# Mutations in an antibody Fv directed at 4a-hydroxytetrahydrobiopterin dehydratase

The target was 4a-hydroxytetrahydrobiopterin dehydratase from Moraxella.

Target sequence: MSSLTADQVALQLDTLPNWQQDGNSLIKTYQFADFATAMAFIMRVAFYAESLEHYPTWENYFNTVKVRIGDAKQGAVQSRDVQLAKRMESAAAGFTAQ

Starting Fv, numbered sequentially along each chain: VH: QVQLQESGPGLVKPSETLSLTCTVSGFIIEESKWHWVRQAPGKGLEWLGVILTSGYAYYNTPFTSRLTISVDTSKNQFSLKLSSVTAADTAVYYCARSLNMALEHWGQGTLVTVSS VL: EIVLTQSPDFQSVTPKEKVTITCRASQSVLIFLHWYQQKPDQSPKLLIKHISQLLSGIPSRFSGSGSGTDFTLTINSLEAEDAATYYCQQTFSLPRTFGQGTKLEIK

This is the structural model for those sequences.
């Protein structure tokens, strides 16, 4: 488990569009063309999350998926939080219309 | 509209410190990530490091002991110092900007020759 | 450190031909692979980010494809102005690394 400082997180976020640090977690809201596409994104991420044994907290309404990565009790963003965020970006690229 | 311009001495003696400044115009430096990249004559691109507006810098592994990147947001400038240079450090040096992605804006580059 | 290996190192090409340049990563970089063009005596210019997203002002004859470890830059109908050296770059991990470059020359 590798804890990251705020500056290290900021450097990692250089490649993670619209991701933000909120306290000790990483957050992003995704929007897709429709509900079916949002669900496809969620299912693709589920495979990545299971492979990493690291899981997001998220909500879906219609085409919108709000994501939080990182345990509420953790003392810092972890390197594996960034790794899951990178996989989410890869998954989103396959389903993002524009 | 974003413009970056490298400046500094074109000739540096071996064992001395290479010092360059990148001047940024067209926006406020505070929200970007700033990179140095170099290219030896006839060779490919080599990424040197990056600095955040906070002053936090990350350097490519071969340069961690010799390279310092710094930023001065009041002057819209960031700079590079490379100590103990040799002929192998002869290159064109570029400054470049990223915001969320790859290197979207590049300076014109400045040739620095390391020679006696 | 992630090594990017481009192929070919050099290619002499005729205008109007289709040109393909490859980039292979030593480990997966997911979608974090970008392409640059550098004309003689000029700074590099970003052409494509995230595998296939063309930057504004880049001609549609340029396209990118691939995933994971294997990536391709394609020029569908080469123009004389496309004579340049092309580099791939990964931003998946630090340090950021470039491929060694592919030089295209016009016959």
């Amino acid at each position: 488990m590798s804890s990251l400082t705020a500056d290290q997180v900021a450097l990692q976020l250089d490649t993670l569009p619209n991701w933000q640090q909120d306290g000790n977690s990483l957050i992003k809201t995704y929007q897709f063309a429709d509900f079916a596409t949002a669900m496809a994104f969620i299912m693709r991420v589920a495979f990545y999350a299971e492979s990493l044994e690291h899981y997001p907290t998220w909500e879906n309404y219609f085409n919108t998926v709000k994501v939080r990565i990182g345990d509420a009790k953790q003392g810092a963003v972890q390197s594996r939080d960034v790794q899951l965020a990178k996989r989410m970006e890869s998954a989103a690229a396959g389903f993002t219309a524009q | 509209q974003v413009q970056l311009q490298e400046s500094g001495p074109g000739l540096v003696k071996p064992s001395e410190t290479l010092s360059l400044t990148c001047t940024v115009s067209g926006f406020i430096i505070e929200e970007s990530k700033w990179h140095w990249v170099r290219q030896a004559p006839g060779k490919g691109l080599e990424w040197l490091g990056v600095i955040l507006t906070s002053g936090y810098a990350y350097y490519n592994t071969p340069f961690t002991s010799r390279l310092t990147i710094s930023v001065d947001t009041s002057k819209n400038q960031f700079s590079l110092k490379l100590s103990s240079v040799t002929a192998a450090d002869t290159a064109v040096y570029y400054c470049a900007r990223s915001l969320n992605m790859a290197l979207e804006h590049w300076g014109q580059g400045t040739l620095v020759t390391v020679s006696s | 450190e992630i090594v990017l290996t481009q192929s070919p190192d050099f290619q002499s090409v005729t205008p109007k031909e289709k040109v393909t340049i490859t980039c292979r990563a030593s480990q997966s970089v997911l979608i974090f692979l970008h392409w640059y063009q550098q004309k003689p005596d000029q700074s590099p210019k970003l052409l494509i980010k995230h595998i296939s997203q063309l930057l504004s002002g880049i001609p549609s004859r340029f396209s990118g494809s691939g995933s994971g470890t294997d990536f391709t830059l394609t020029i569908n109908s080469l123009e004389a102005e496309d004579a340049a050296t092309y580099y791939c770059q990964q931003t998946f991990s630090l340090p950021r690394t470039f491929g060694q470059g592919t030089k295209l020359e016009i016959k």

Every structure and binding outcome described here came from computation rather than experiment.

## Heavy-chain S98G/light-chain F32L

Heavy-chain S98 hydrogen-bonded to target D14, while light-chain F32 lay against target T15, L16 and K86. Predicted binding by the S98G/F32L candidate fell far behind that of the parent sequence. No reliable pose emerged, and the loss could not be assigned to either mutation.

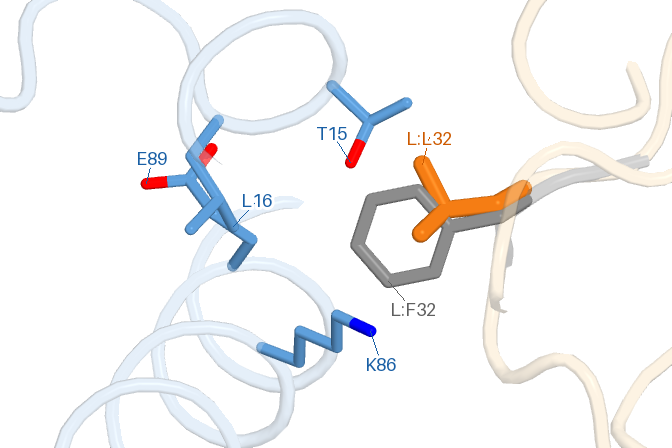
Light-chain F32L is overlaid on the parent pose near target T15, L16, K86 and E89, with the old side chain gray, the new one orange and target residues blue. The close-ups each come from a single predicted structure, whose polar contacts are dashed; some don't hold up in repeat predictions, and the text doesn't count them.

## Heavy-chain L52H/light-chain T91L

Heavy-chain L52 contacted target D7, and light-chain T91 rested against target T15. Calculations indicated that L52H/T91L strongly disfavored complex formation. The candidate could not be placed with confidence, leaving no contacts to explain the result.

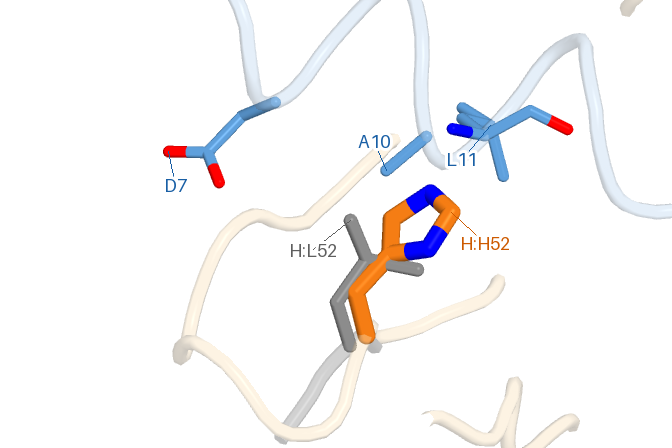
Heavy-chain L52H is overlaid on the parent pose beside target D7, A10 and L11.

## Heavy-chain S98R

S98R replaced the heavy-chain serine that hydrogen-bonded to target D14. The computed verdict on binding was steady, and the parent sequence was retained. Arginine lay against D14, forming a salt bridge and a hydrogen bond to its backbone, but heavy-chain M101 lost its backbone bond to the same residue. Gain and loss may have cancelled.

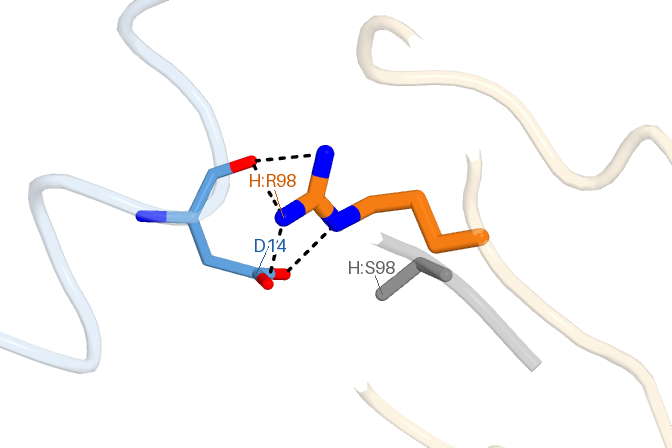
Heavy-chain S98R is shown with target D14.

## Light-chain F92R

Light-chain F92 leaned on target K86 and hydrogen-bonded to it through its own backbone. Given F92R, the model expected greatly diminished binding. No dependable pose was found, although repulsion between arginine and the positively charged target K86 and R87 was a plausible cause.

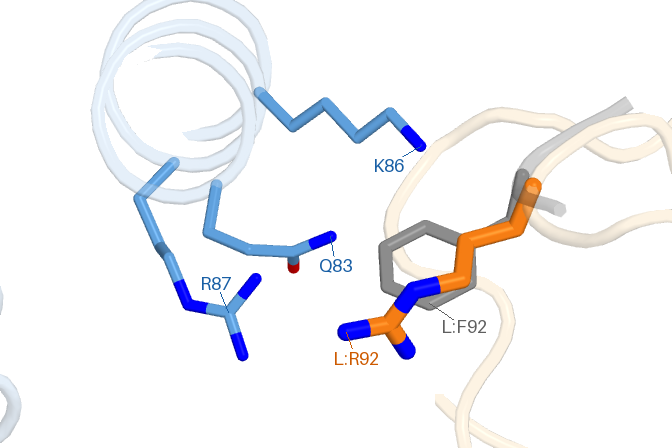
Light-chain F92R is overlaid on the parent pose near target Q83, K86 and R87.

## Light-chain T91N

Light-chain T91, in CDR-L3, packed against target T15. Predicted binding by the T91N candidate surpassed that of the parent sequence, and the mutation was carried forward. The packing gave way to a hydrogen bond from the N91 backbone to T15. Since that bond used the main chain, asparagine may have acted indirectly, by letting the loop settle differently.

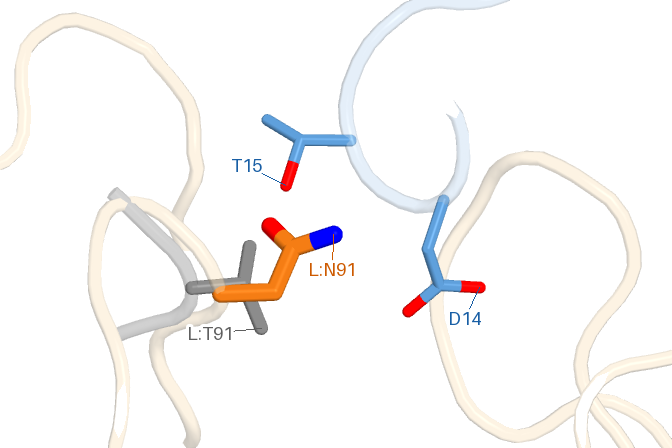
Light-chain T91N is shown with target D14 and T15.

## Heavy-chain K33F

Heavy-chain K33, in CDR-H1, touched target D14 without forming a salt bridge. Calculations indicated that K33F favored complex formation, and it joined the parent sequence. Phenylalanine kept the D14 contact and also reached target L11 and L13. Its ring probably suited this partly nonpolar stretch of helix better than a flexible, charged lysine.

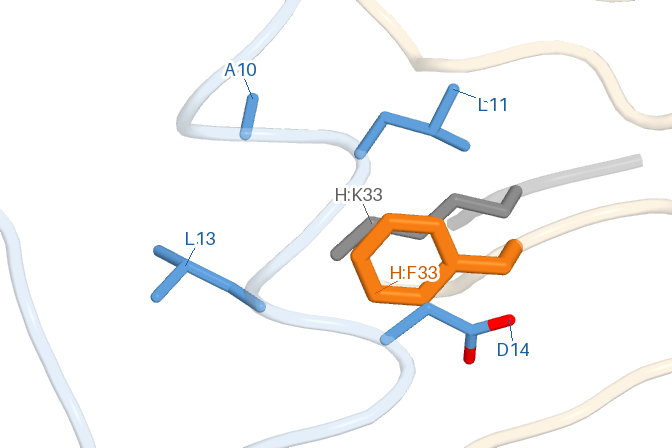
Heavy-chain K33F appears beside target A10, L11, L13 and D14.

## Heavy-chain Y56D

Heavy-chain Y56, in CDR-H2, covered target D7 and L11. For Y56D, the computed verdict was much worse binding. The pose was uncertain, but removing an aromatic surface and placing a negative charge near D7 could both have contributed.

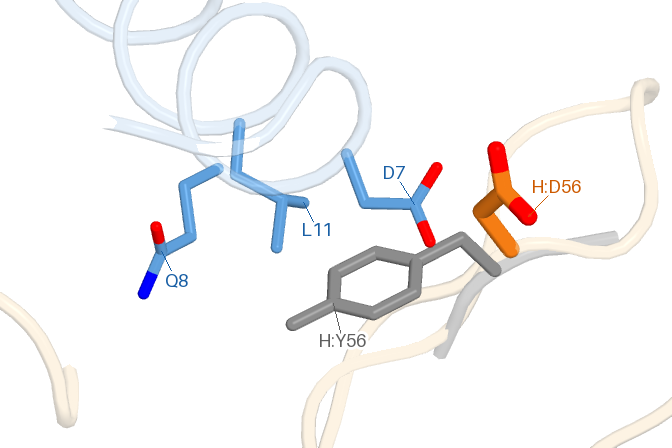
Heavy-chain Y56D is shown with target D7, Q8 and L11.

## Light-chain L30P

Light-chain L30, in CDR-L1, sat against target K86 and R87. With L30P, the model expected sharply reduced binding. Proline only grazed target R87 and S90, while heavy-chain F33 traded target L13 for A10. Proline probably lacked the reach of leucine and may also have constrained the loop unfavorably.

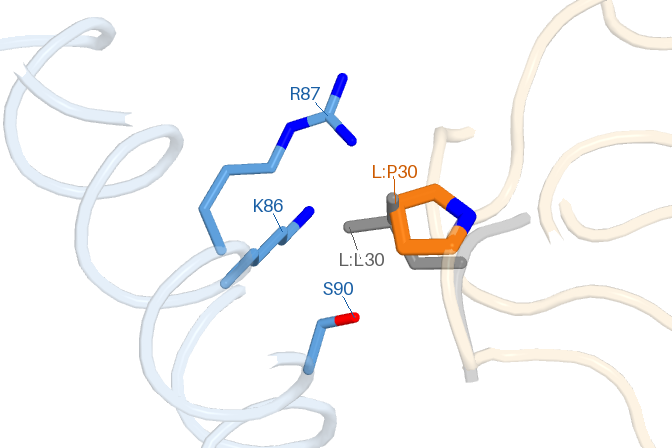
Light-chain L30P appears beside target K86, R87 and S90.

## Heavy-chain L99N/light-chain F92Y

Heavy-chain L99 had no persistent target contact, whereas light-chain F92 met target K86 through packing and a backbone hydrogen bond. Modelled binding by the L99N/F92Y candidate exceeded that of the parent sequence, and both mutations were kept.

Y92 preserved the K86 interactions, and N99 merely brushed target D14. Elsewhere, heavy-chain N100 gained a hydrogen bond to the target L13 backbone, and heavy-chain F33 and L52 picked up target A10 and D7, respectively. The heavy-chain loops may have seated better, but neither mutation could be credited alone.

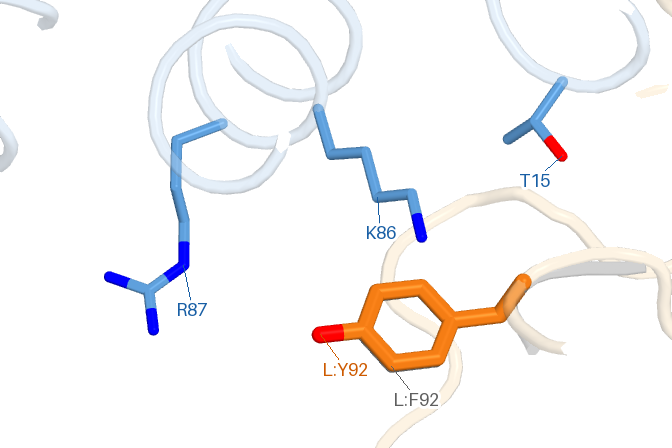
Light-chain F92Y is shown with target T15, K86 and R87.

## Heavy-chain S98G

S98G, this time alone, removed the heavy-chain hydroxyl that bonded to target D14. By calculation, it strongly disfavored complex formation. Glycine scarcely reached D14, heavy-chain N100 lost its bond to target L13, and light-chain L30 and F32 lost target S90 and T15, respectively. A side chain able to bond to D14, as serine and arginine both did, probably helped anchor CDR-H3.

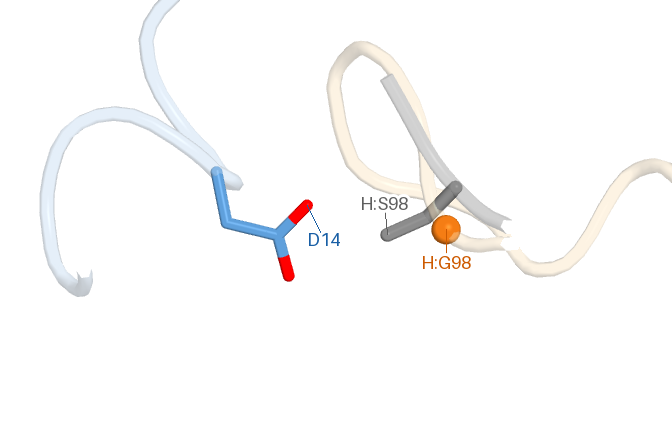
Heavy-chain S98G appears beside target D14.

## Heavy-chain M101T

Heavy-chain M101 shared a backbone-to-backbone hydrogen bond with target D14. The predicted verdict for M101T was essentially unchanged binding, and methionine stayed. Threonine made the same bond, suggesting that the main chain mattered more here than the side chain.

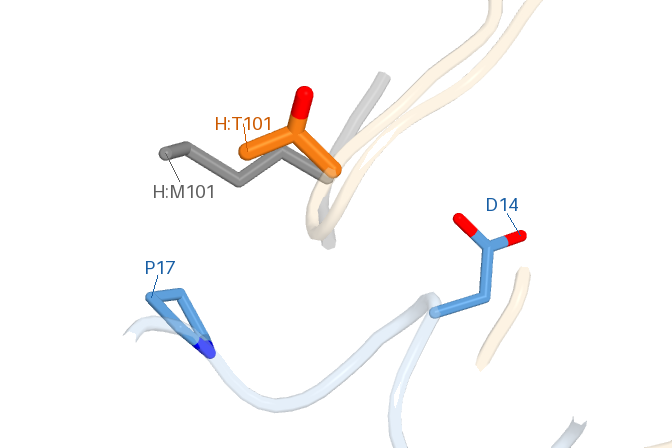
Heavy-chain M101T is shown with target D14 and P17.

## Heavy-chain N100Y

Heavy-chain N100 hydrogen-bonded to the target L13 backbone, bonded through its own backbone to target D14, and touched target P17. Given N100Y, the model expected diminished binding.

Tyrosine packed against L13, D14 and P17 and made a backbone bond with D14, but the L13 hydrogen bond disappeared. The light-chain contacts also shifted: Y92 gained a bond to target R87, I31 and F32 lost target E89, and N91 exchanged its bond to target T15 for packing. Added bulk apparently did not compensate for a well-placed amide.

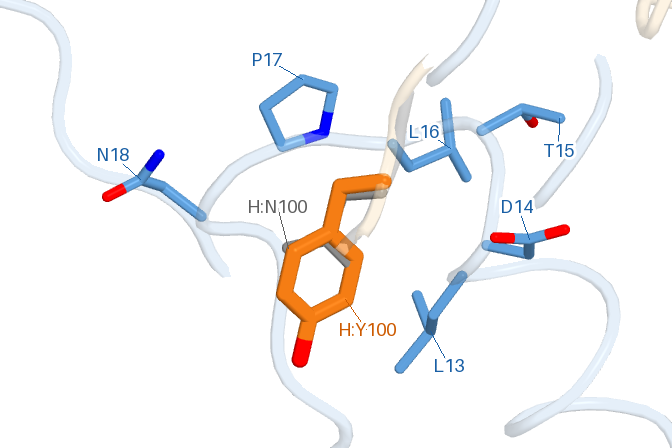
Heavy-chain N100Y appears alongside target L13 through N18.

## Heavy-chain F33K/light-chain N91T

F33K/N91T restored two starting residues, replacing heavy-chain F33, which contacted target A10 and D14, and light-chain N91, whose backbone bonded to target T15. Predicted binding by this candidate trailed that of the parent sequence by a wide margin.

K33 touched only D14, and heavy-chain N100 lost its hold on target L13, D14 and P17. T91 both packed against T15 and kept the backbone bond, so that bond did not require asparagine. The result agreed with the earlier gains at these positions without separating their contributions.

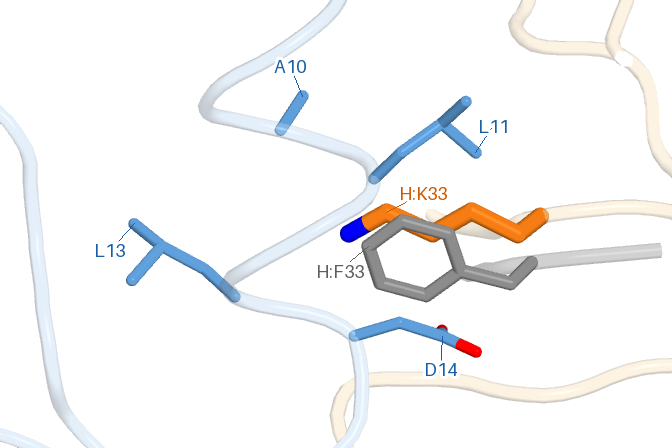
Heavy-chain F33K is shown with target A10, L11, L13 and D14.

## Heavy-chain S32A

Heavy-chain S32, in CDR-H1, made no lasting contact with the target. Calculations indicated that S32A was roughly neutral toward complex formation, and it was not adopted. Alanine likewise stayed clear of the target. Light-chain F32 lost target E89, and light-chain N91 traded its bond to target T15 for packing, suggesting that neither interaction was decisive.

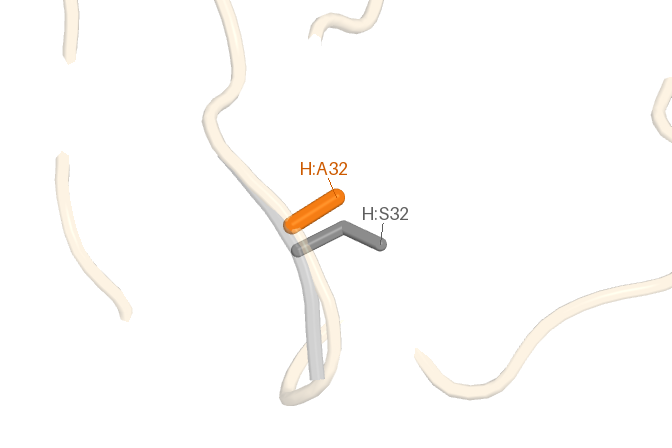
Heavy-chain S32A is shown with no target residue near enough to draw.

## Heavy-chain L52V/Y56L

Heavy-chain L52 lay against target D7 and L11, and heavy-chain Y56 against D7. The computed verdict on L52V/Y56L was worsened binding. V52 retained only L11, L56 touched target D7, Q8 and L11, and heavy-chain Y58 lost L11. The smaller side chains may have fitted CDR-H2 less snugly to the helix, though their separate effects were unresolved.

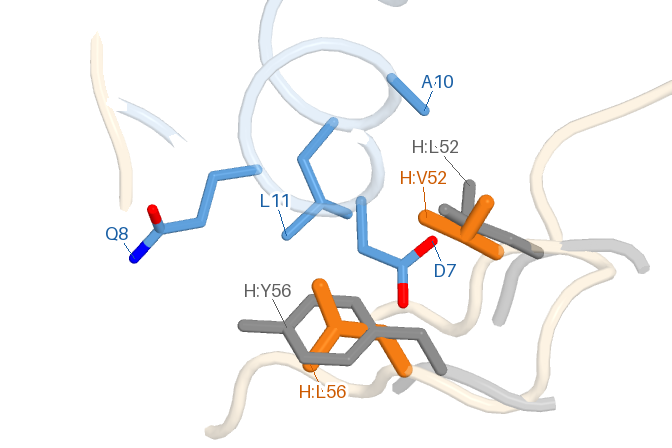
Heavy-chain L52V/Y56L appears beside target D7, Q8, A10 and L11.

## The resulting Fv and the preferences of the target

The best design carried heavy-chain K33F/L99N and light-chain T91N/F92Y. Its predicted binding was far better than that of the starting Fv, and its interface was modelled with confidence.

Final sequence: VH: QVQLQESGPGLVKPSETLSLTCTVSGFIIEESFWHWVRQAPGKGLEWLGVILTSGYAYYNTPFTSRLTISVDTSKNQFSLKLSSVTAADTAVYYCARSNNMALEHWGQGTLVTVSS VL: EIVLTQSPDFQSVTPKEKVTITCRASQSVLIFLHWYQQKPDQSPKLLIKHISQLLSGIPSRFSGSGSGTDFTLTINSLEAEDAATYYCQQNYSLPRTFGQGTKLEIK

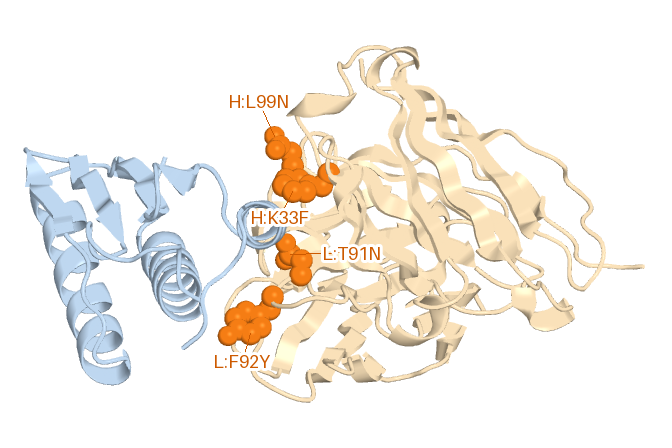
The final complex is shown with the target pale blue, the binder pale orange and side chains that differ from the start as orange spheres.

The predictions favored a binder that surrounded target D14 with polar partners: a hydrogen-bonding side chain at heavy-chain 98, the backbones of heavy-chain 100 and 101, and a salt bridge from light-chain R96, which was never varied. At heavy-chain 100, a compact amide bonded to the target L13 backbone was preferred to tyrosine.

Along the helix from target D7 to T15, they favored phenylalanine over lysine at heavy-chain 33, the leucine and tyrosine pair at heavy-chain 52 and 56, and asparagine over threonine at light-chain 91. Against target K86 to A93, the favored surface was hydrophobic or aromatic, comprising light-chain L30, I31, F32 and Y92, although I31 went untested and F32 was never changed alone.

The changes to avoid, by prediction, were charges placed beside like charges on the target, as with aspartate at heavy-chain 56 or arginine at light-chain 92, together with glycine at heavy-chain 98 and proline at light-chain 30.